# Designing a minibinder for a MarR family regulator

How can a small helical protein grip a surface that mixes acidic side chains, exposed backbone and nonpolar patches? Polar groups that give up water need new partners, while nonpolar ones need a close fit. This site on a MarR family transcriptional regulator from Nocardioides sp. poses both problems.

Target sequence: MVNASGSVTEVTEVDEVTELASDLVTRAARLVRELRRRLDLPAGIRVLSVLDEFGPSTVTQLATAYSCSQPTMTGLVNQLLEQDWATKEPHPTDTRASLVVATSAGAAALARARRLNGEAIRARLEQHPSLTTEELRTTVTVLRELLAVPVPEDYE

Starting binder, 66 residues: PDPEFERLYREGERLIRRLRGPDRRHFAHQLAQTRRFYDRGIQSAAFVRYLLRLLLRRARRALAAQ

Modelled complex:
Amino acid sequence: MVNASGSVTEVTEVDEVTELASDLVTRAARLVRELRRRLDLPAGIRVLSVLDEFGPSTVTQLATAYSCSQPTMTGLVNQLLEQDWATKEPHPTDTRASLVVATSAGAAALARARRLNGEAIRARLEQHPSLTTEELRTTVTVLRELLAVPVPEDYE
Amino acid sequence: PDPEFERLYREGERLIRRLRGPDRRHFAHQLAQTRRFYDRGIQSAAFVRYLLRLLLRRARRALAAQ
Repeated sequence: MVNASGSVTEVTEVDEVTELASDLVTRAARLVRELRRRLDLPAGIRVLSVLDEFGPSTVTQLATAYSCSQPTMTGLVNQLLEQDWATKEPHPTDTRASLVVATSAGAAALARARRLNGEAIRARLEQHPSLTTEELRTTVTVLRELLAVPVPEDYE
Repeated sequence: PDPEFERLYREGERLIRRLRGPDRRHFAHQLAQTRRFYDRGIQSAAFVRYLLRLLLRRARRALAAQ
């Protein structure tokens, strides 16, 4: 398959779908990075998002979900504890581990960050009056459905 | 279904209705997540029951602080 060169191929719907899906991921990742940089949100917000998705978790589980080292995640968790955005609770079966649990204050911080993201996107949409609310709704629906497939292997 | 899970879940619903504002939203979200974890088998039943008990303790603490 020739990527960008002028070689003409029979483009099937299957090939186009793969290209669109790839482009979707690329552009979504870029959008998230630009929003994160523009809004200068604390790194702890992303850890709170993992907790929001998976519930109470050990540092090891958080490090895996966040794709970072355990020492890095320990530092992030300590920041959450210092800000009272999370607490530690005993693990029910492993006395050497603690569960990190988001507090109401942490949940509020995450909600605020999510509102700021939405407001930033809304502002961009106002600069593109040809984009409709229905198109936005369709985009959200597609993303929600793609993420609805559970892959709950062993987050325990 | 797990009768103990259902009992704890219903108790959570009752406590959360008494909470106000951000606490109510926060604990309601966490309660719904325990149902999802249980239904999808993401965590063992014993661990989910522990999470429910932890949630109830935290919700009671929040209610007492109102």

All structures and changes in binding here come from computation, not experiment. Each variant is compared with the working design, the best so far.

## D23G

What happens when binder Asp23, in helix 2, becomes glycine?

Result: Predicted affinity is essentially unchanged, and Asp23 stays. The hydrogen bond to target Ser104 disappears, as does binder Phe37's contact with target Gly55, so neither seems essential.

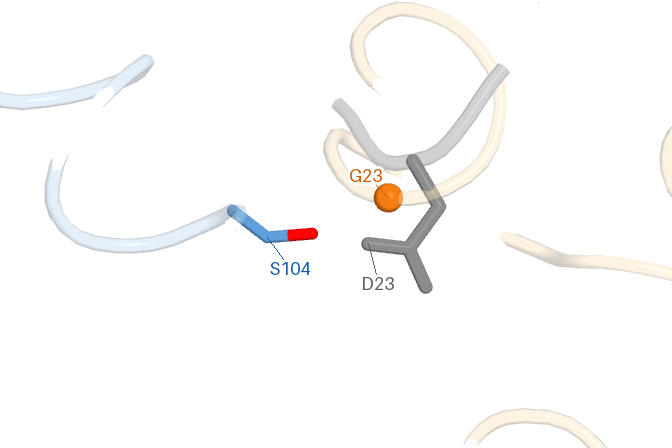
D23G beside target Ser104, with the old side chain gray, the new one orange and target residues blue. The close-ups each come from a single predicted structure, whose polar contacts are dashed; the discussion ignores those that don't recur across predictions.

## L51F

How does phenylalanine fare in place of binder Leu51, in helix 3?

Result: Predicted affinity decreases, so leucine stays. Both side chains rest against target Pro56, but the larger, rigid ring may fit less comfortably.

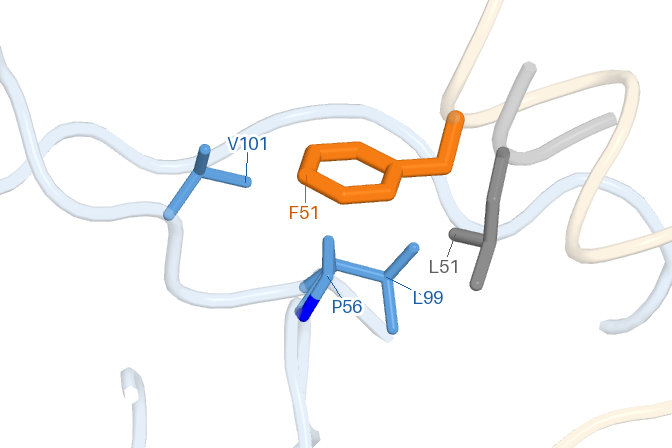
L51F with target Pro56, Leu99 and Val101.

## L54D

What does aspartate do in place of binder Leu54, in helix 3?

Result: Predicted affinity decreases sharply. Leucine lies against target Glu89, whereas the variant has no reliable modelled pose. Lost nonpolar contact and repulsion between the acids could both contribute.

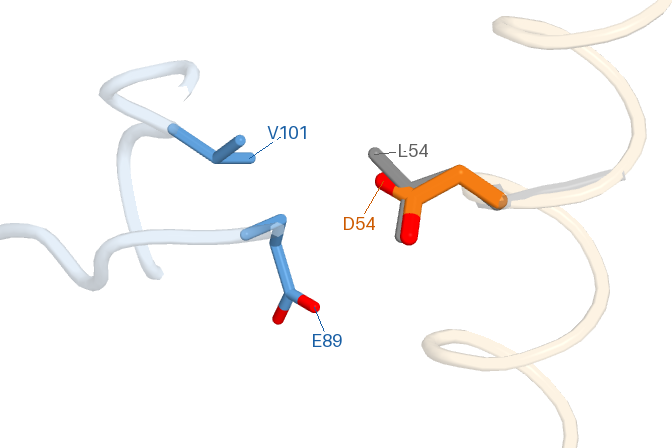
L54D overlaid on the earlier pose, with target Glu89 and Val101.

## L54K

What about lysine at the same position?

Result: Again predicted affinity decreases steeply, leaving the pose uncertain. Lysine could in principle pair with target Glu89, so the shared problem is probably the loss of leucine's nonpolar fit.

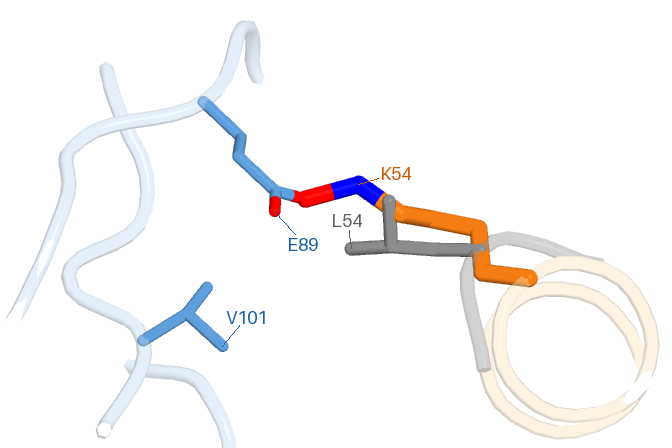
L54K with target Glu89 and Val101.

## E13Q

What follows when binder Glu13, in helix 1, becomes glutamine?

Result: Predicted affinity increases, and E13Q enters the working design. Neither residue holds a steady target contact, and binder Phe37 loses touch with target Gly55, so contacts do not explain the gain. Shedding negative charge may suit this acidic target.

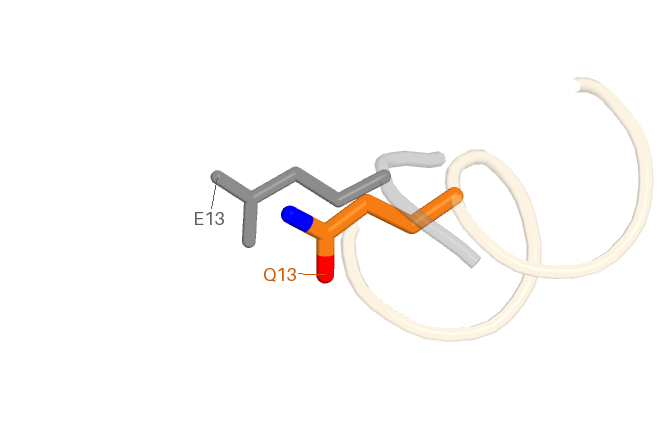
E13Q, with no target residue close enough to draw.

## D23F+H29R+Q33E

How do these three helix 2 substitutions act together?

Result: There is a large decrease in predicted affinity, and no dependable pose. Binder Asp23, His29 and Gln33 previously hydrogen-bonded to target Ser104, Asp52 and the Asp52 backbone, respectively. Glutamate may be unwelcome near that acid, but no substitution can be singled out.

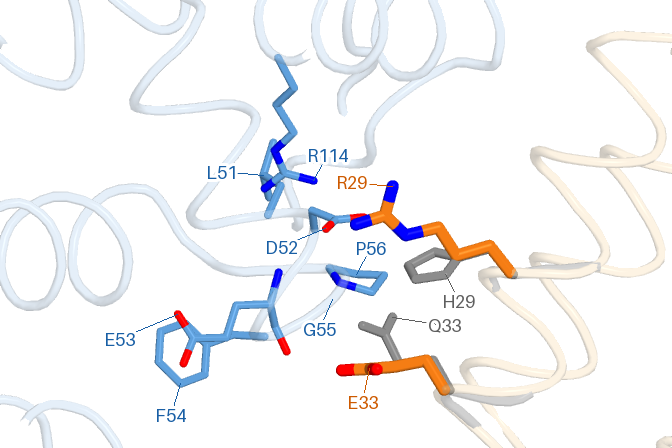
Q33E and H29R overlaid on the earlier pose, near target Asp52, Glu53 and Phe54.

## H29N

What if binder His29 alone changes, to asparagine?

Result: Predicted affinity decreases greatly. Histidine both hydrogen-bonds to and leans against target Asp52, while asparagine makes no lasting contact. The smaller amide probably lacks the ring's reach and surface.

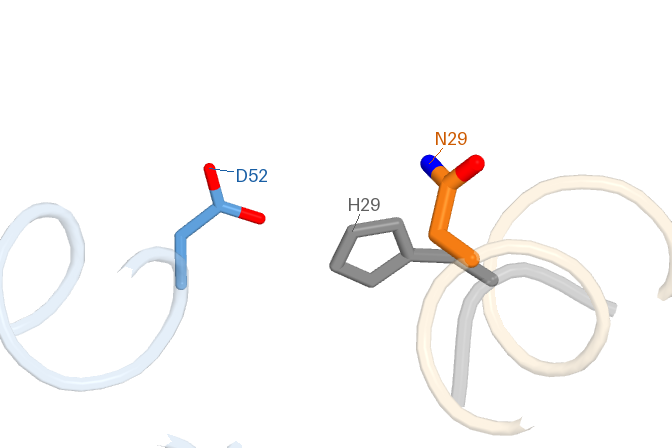
H29N with target Asp52.

## P22D

What is the effect of aspartate replacing binder Pro22, in helix 2?

Result: Predicted affinity increases, and P22D is carried forward. Proline grazes target Ser104; aspartate also brushes Ala108, while binder Arg58 loses contact with target Val101. These shifts explain little, though aspartate often stabilizes the start of a helix.

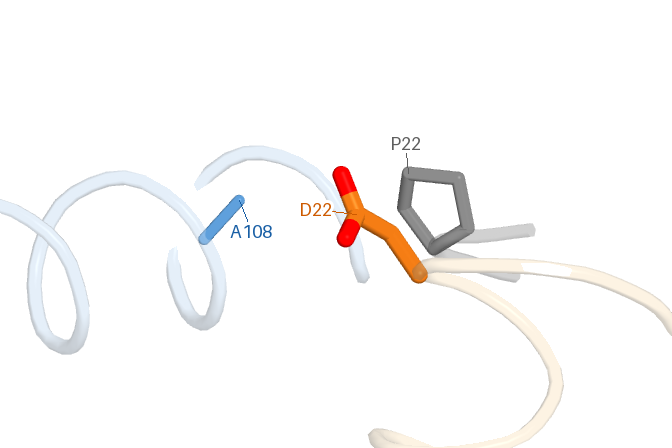
P22D with target Ala108.

## R57H

How does histidine compare with binder Arg57, in helix 3?

Result: Predicted affinity decreases markedly, and the model cannot place the binder reliably. Arginine forms a salt bridge with target Glu89, which the shorter, mostly neutral histidine is unlikely to reproduce.

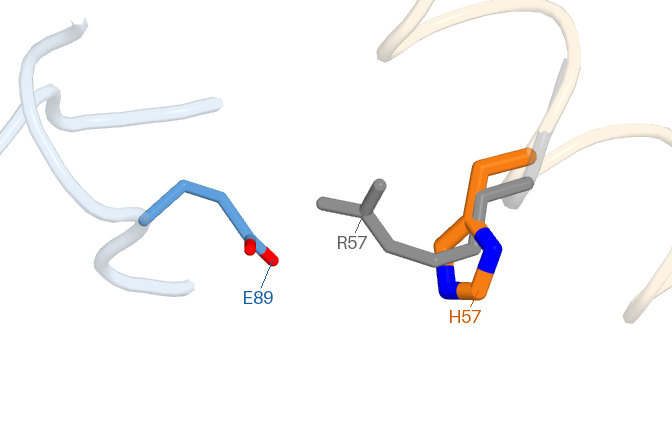
R57H with target Glu89.

## R58M

What happens when neighboring binder Arg58 becomes methionine?

Result: Predicted affinity decreases, so arginine remains. Its hydrogen bond to the backbone of target Ala102 gives way to nonpolar contact with Val101, apparently a poor exchange.

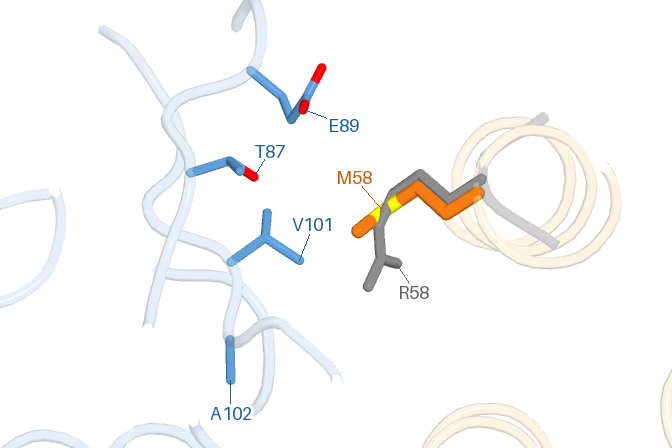
R58M with target Thr87, Glu89, Val101 and Ala102.

## R57W

What does tryptophan do at binder position 57?

Result: The decrease in predicted affinity is large, with no trustworthy pose. Like histidine, tryptophan lacks arginine's dependable positive charge, suggesting that the salt bridge to target Glu89 matters more than bulk.

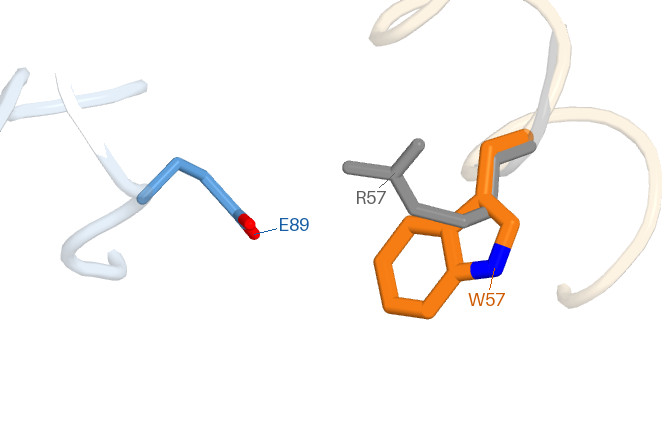
R57W overlaid on the earlier pose, with target Glu89.

## I16V

What comes of shortening binder Ile16, in helix 1, to valine?

Result: Predicted affinity holds about level, and Ile16 stays. Neither residue steadily touches the target, and the fold seems to tolerate one less carbon.

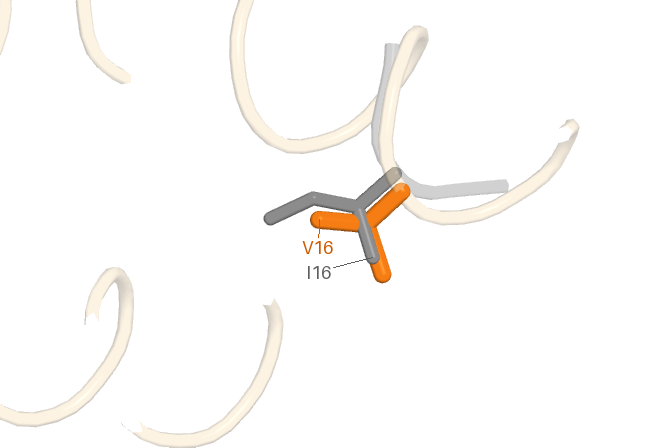
I16V, with no target residue close enough to draw.

## Q30N+A46E+R58M

How does R58M fare alongside Q30N in helix 2 and A46E in helix 3?

Result: Predicted affinity decreases sharply. Binder position 30 loses its faint contact with target Val101 and Ala102, and position 46 still has no steady partner. Met58 again trades the Ala102 hydrogen bond for Val101 contact. Binder Arg61 gains a salt bridge to target Glu89, evidently without compensating. R58M alone costs less, so the other substitutions probably add to the loss.

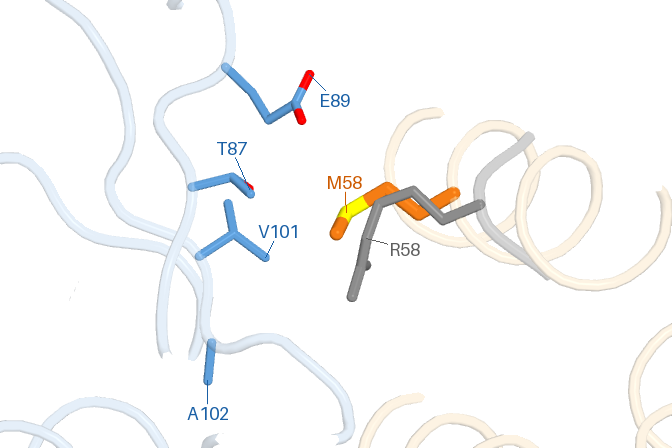
R58M within this variant, with target Thr87, Glu89, Val101 and Ala102.

## L51F with E13Q+P22D in place

What does L51F do in the current working design?

Result: This time predicted affinity decreases steeply. Binder Leu51 sits against target Pro56, but with phenylalanine the pose is uncertain. Both attempts suggest a poor fit for the ring, though contacts do not explain the larger penalty.

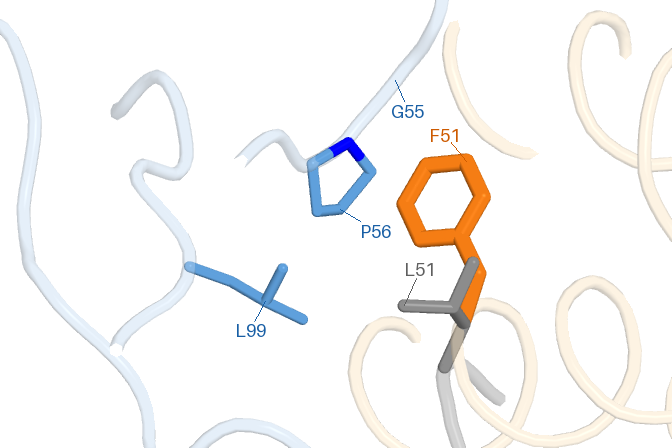
L51F with target Gly55, Pro56 and Leu99.

## L54F

How does phenylalanine compare with binder Leu54?

Result: A large decrease in predicted affinity follows, without a reliable pose. Since an acid, a base and an aromatic ring all fare badly, the spot against target Glu89 seems to need leucine's size and shape as well as its nonpolar character.

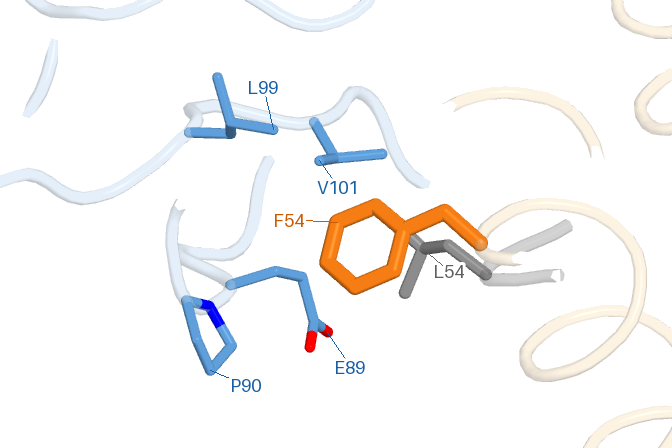
L54F with target Glu89, Pro90, Leu99 and Val101.

## A46G

What happens when binder Ala46, in helix 3, becomes glycine?

Result: Predicted affinity barely moves, and alanine is retained. Neither residue has a steady target contact, so the methyl group appears dispensable.

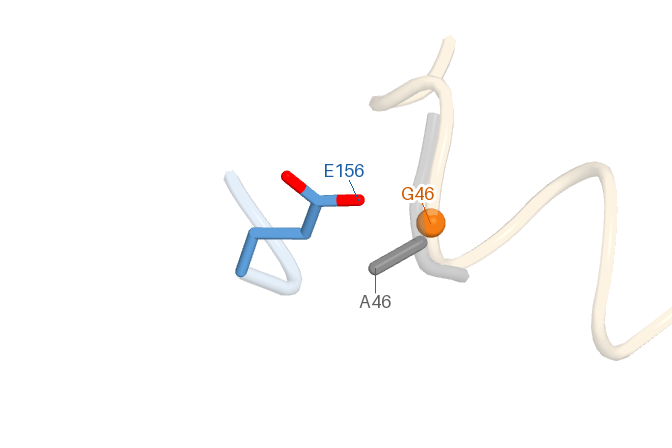
A46G with target Glu156.

## R40E+I42R+Q43D

What do these substitutions, at the end of helix 2 and in the following loop, do together?

Result: Predicted affinity increases, and all three join the working design. Binder Arg42 hydrogen-bonds to the backbone of target Phe54, where isoleucine had no steady contact. Position 40 loses a marginal contact with target Glu156, and position 43 remains unengaged. The new bond is a plausible cause, but no variant isolates it.

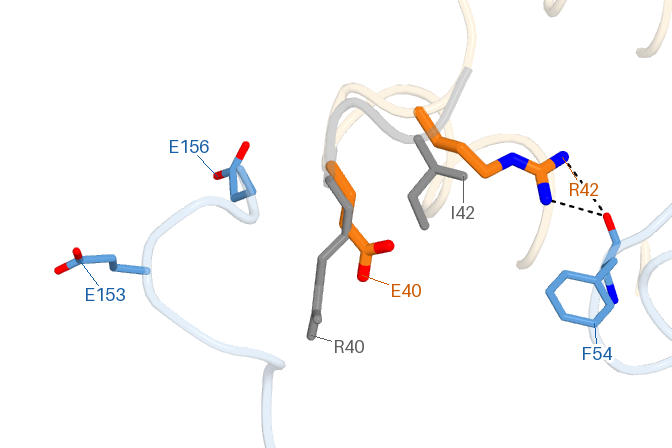
I42R and R40E with target Phe54, Glu153 and Glu156.

## F27Y+R42K+Y50H

What follows from these substitutions in helix 2, the loop and helix 3?

Result: Predicted affinity decreases greatly, and the pose becomes uncertain. Beforehand, binder Phe27 grazes target Ser104, Arg42 bonds to the target Phe54 backbone, and Tyr50 bonds to the target Pro90 backbone while lying against Pro92. Shorter side chains at 42 and 50 may miss those partners, but their effects cannot be separated.

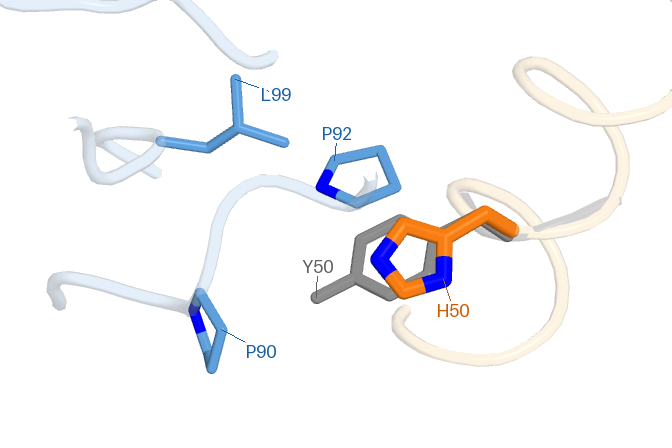
Y50H overlaid on the earlier pose, with target Pro90, Pro92 and Leu99.

## H29K+Q30N+Q33L

How does this combination in helix 2 fare?

Result: Predicted affinity decreases sharply, with no dependable pose. In the working design, binder His29 hydrogen-bonds to target Asp52's side chain and backbone, Gln30 skims target Val101 and Ala102, and Gln33 bonds to the backbone of target Asp52 and Glu53. Leucine's side chain cannot hydrogen-bond, although any of the three substitutions may contribute.

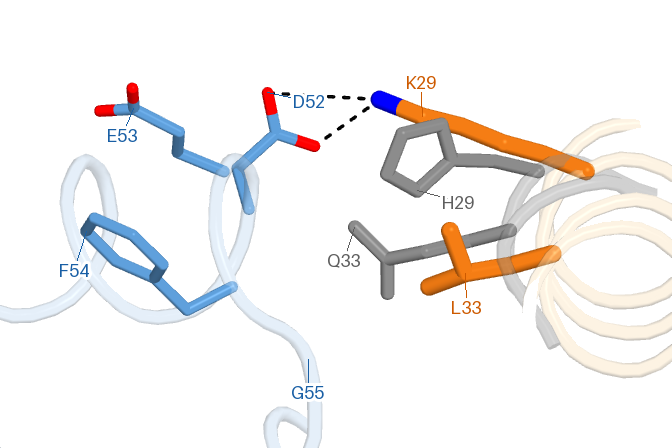
Q33L and H29K with target Asp52, Glu53, Phe54 and Gly55.

## The final design

The best design carries E13Q+P22D+R40E+I42R+Q43D. Its predicted affinity is far above that of the start, and its interface is modelled with confidence.

Final sequence: PDPEFERLYREGQRLIRRLRGDDRRHFAHQLAQTRRFYDEGRDSAAFVRYLLRLLLRRARRALAAQ

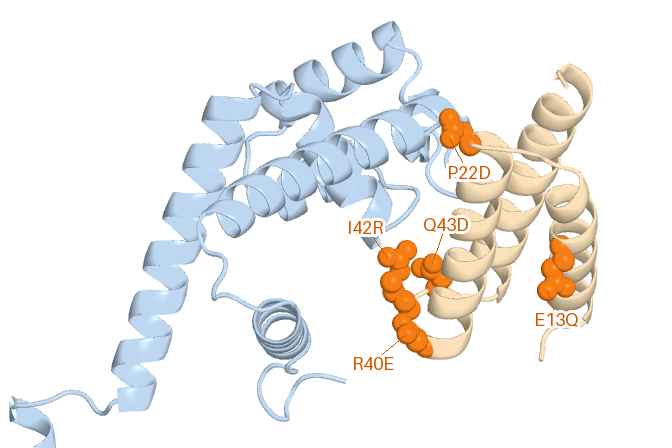
The final complex, with the target pale blue, the binder pale orange and side chains that differ from the start as orange spheres.

## What this target wants

The predictions favor well-placed polar partners: binder His29 for target Asp52, Arg57 for target Glu89, and Arg58 for the target Ala102 backbone. They also favor medium-sized aliphatic side chains, with binder Leu51 against target Pro56 and Leu54 against target Glu89.

Binder Gln33, Arg42 and Tyr50 supply further hydrogen bonds to target backbone, though they were changed only in combinations. Three untested binder residues also carry the modelled interface: His26 along target Ala102 to Ala107, Phe37 on target Phe54, and Phe47 on target Pro92 and Leu99.

At the margins, the predictions favor binder Gln13, Asp22 and the Glu40, Arg42 and Asp43 set, and tolerate smaller residues at 16, 23 and 46. They argue against phenylalanine at 51 or 54, charge at 54, asparagine at 29, and giving up arginine at 57 or 58.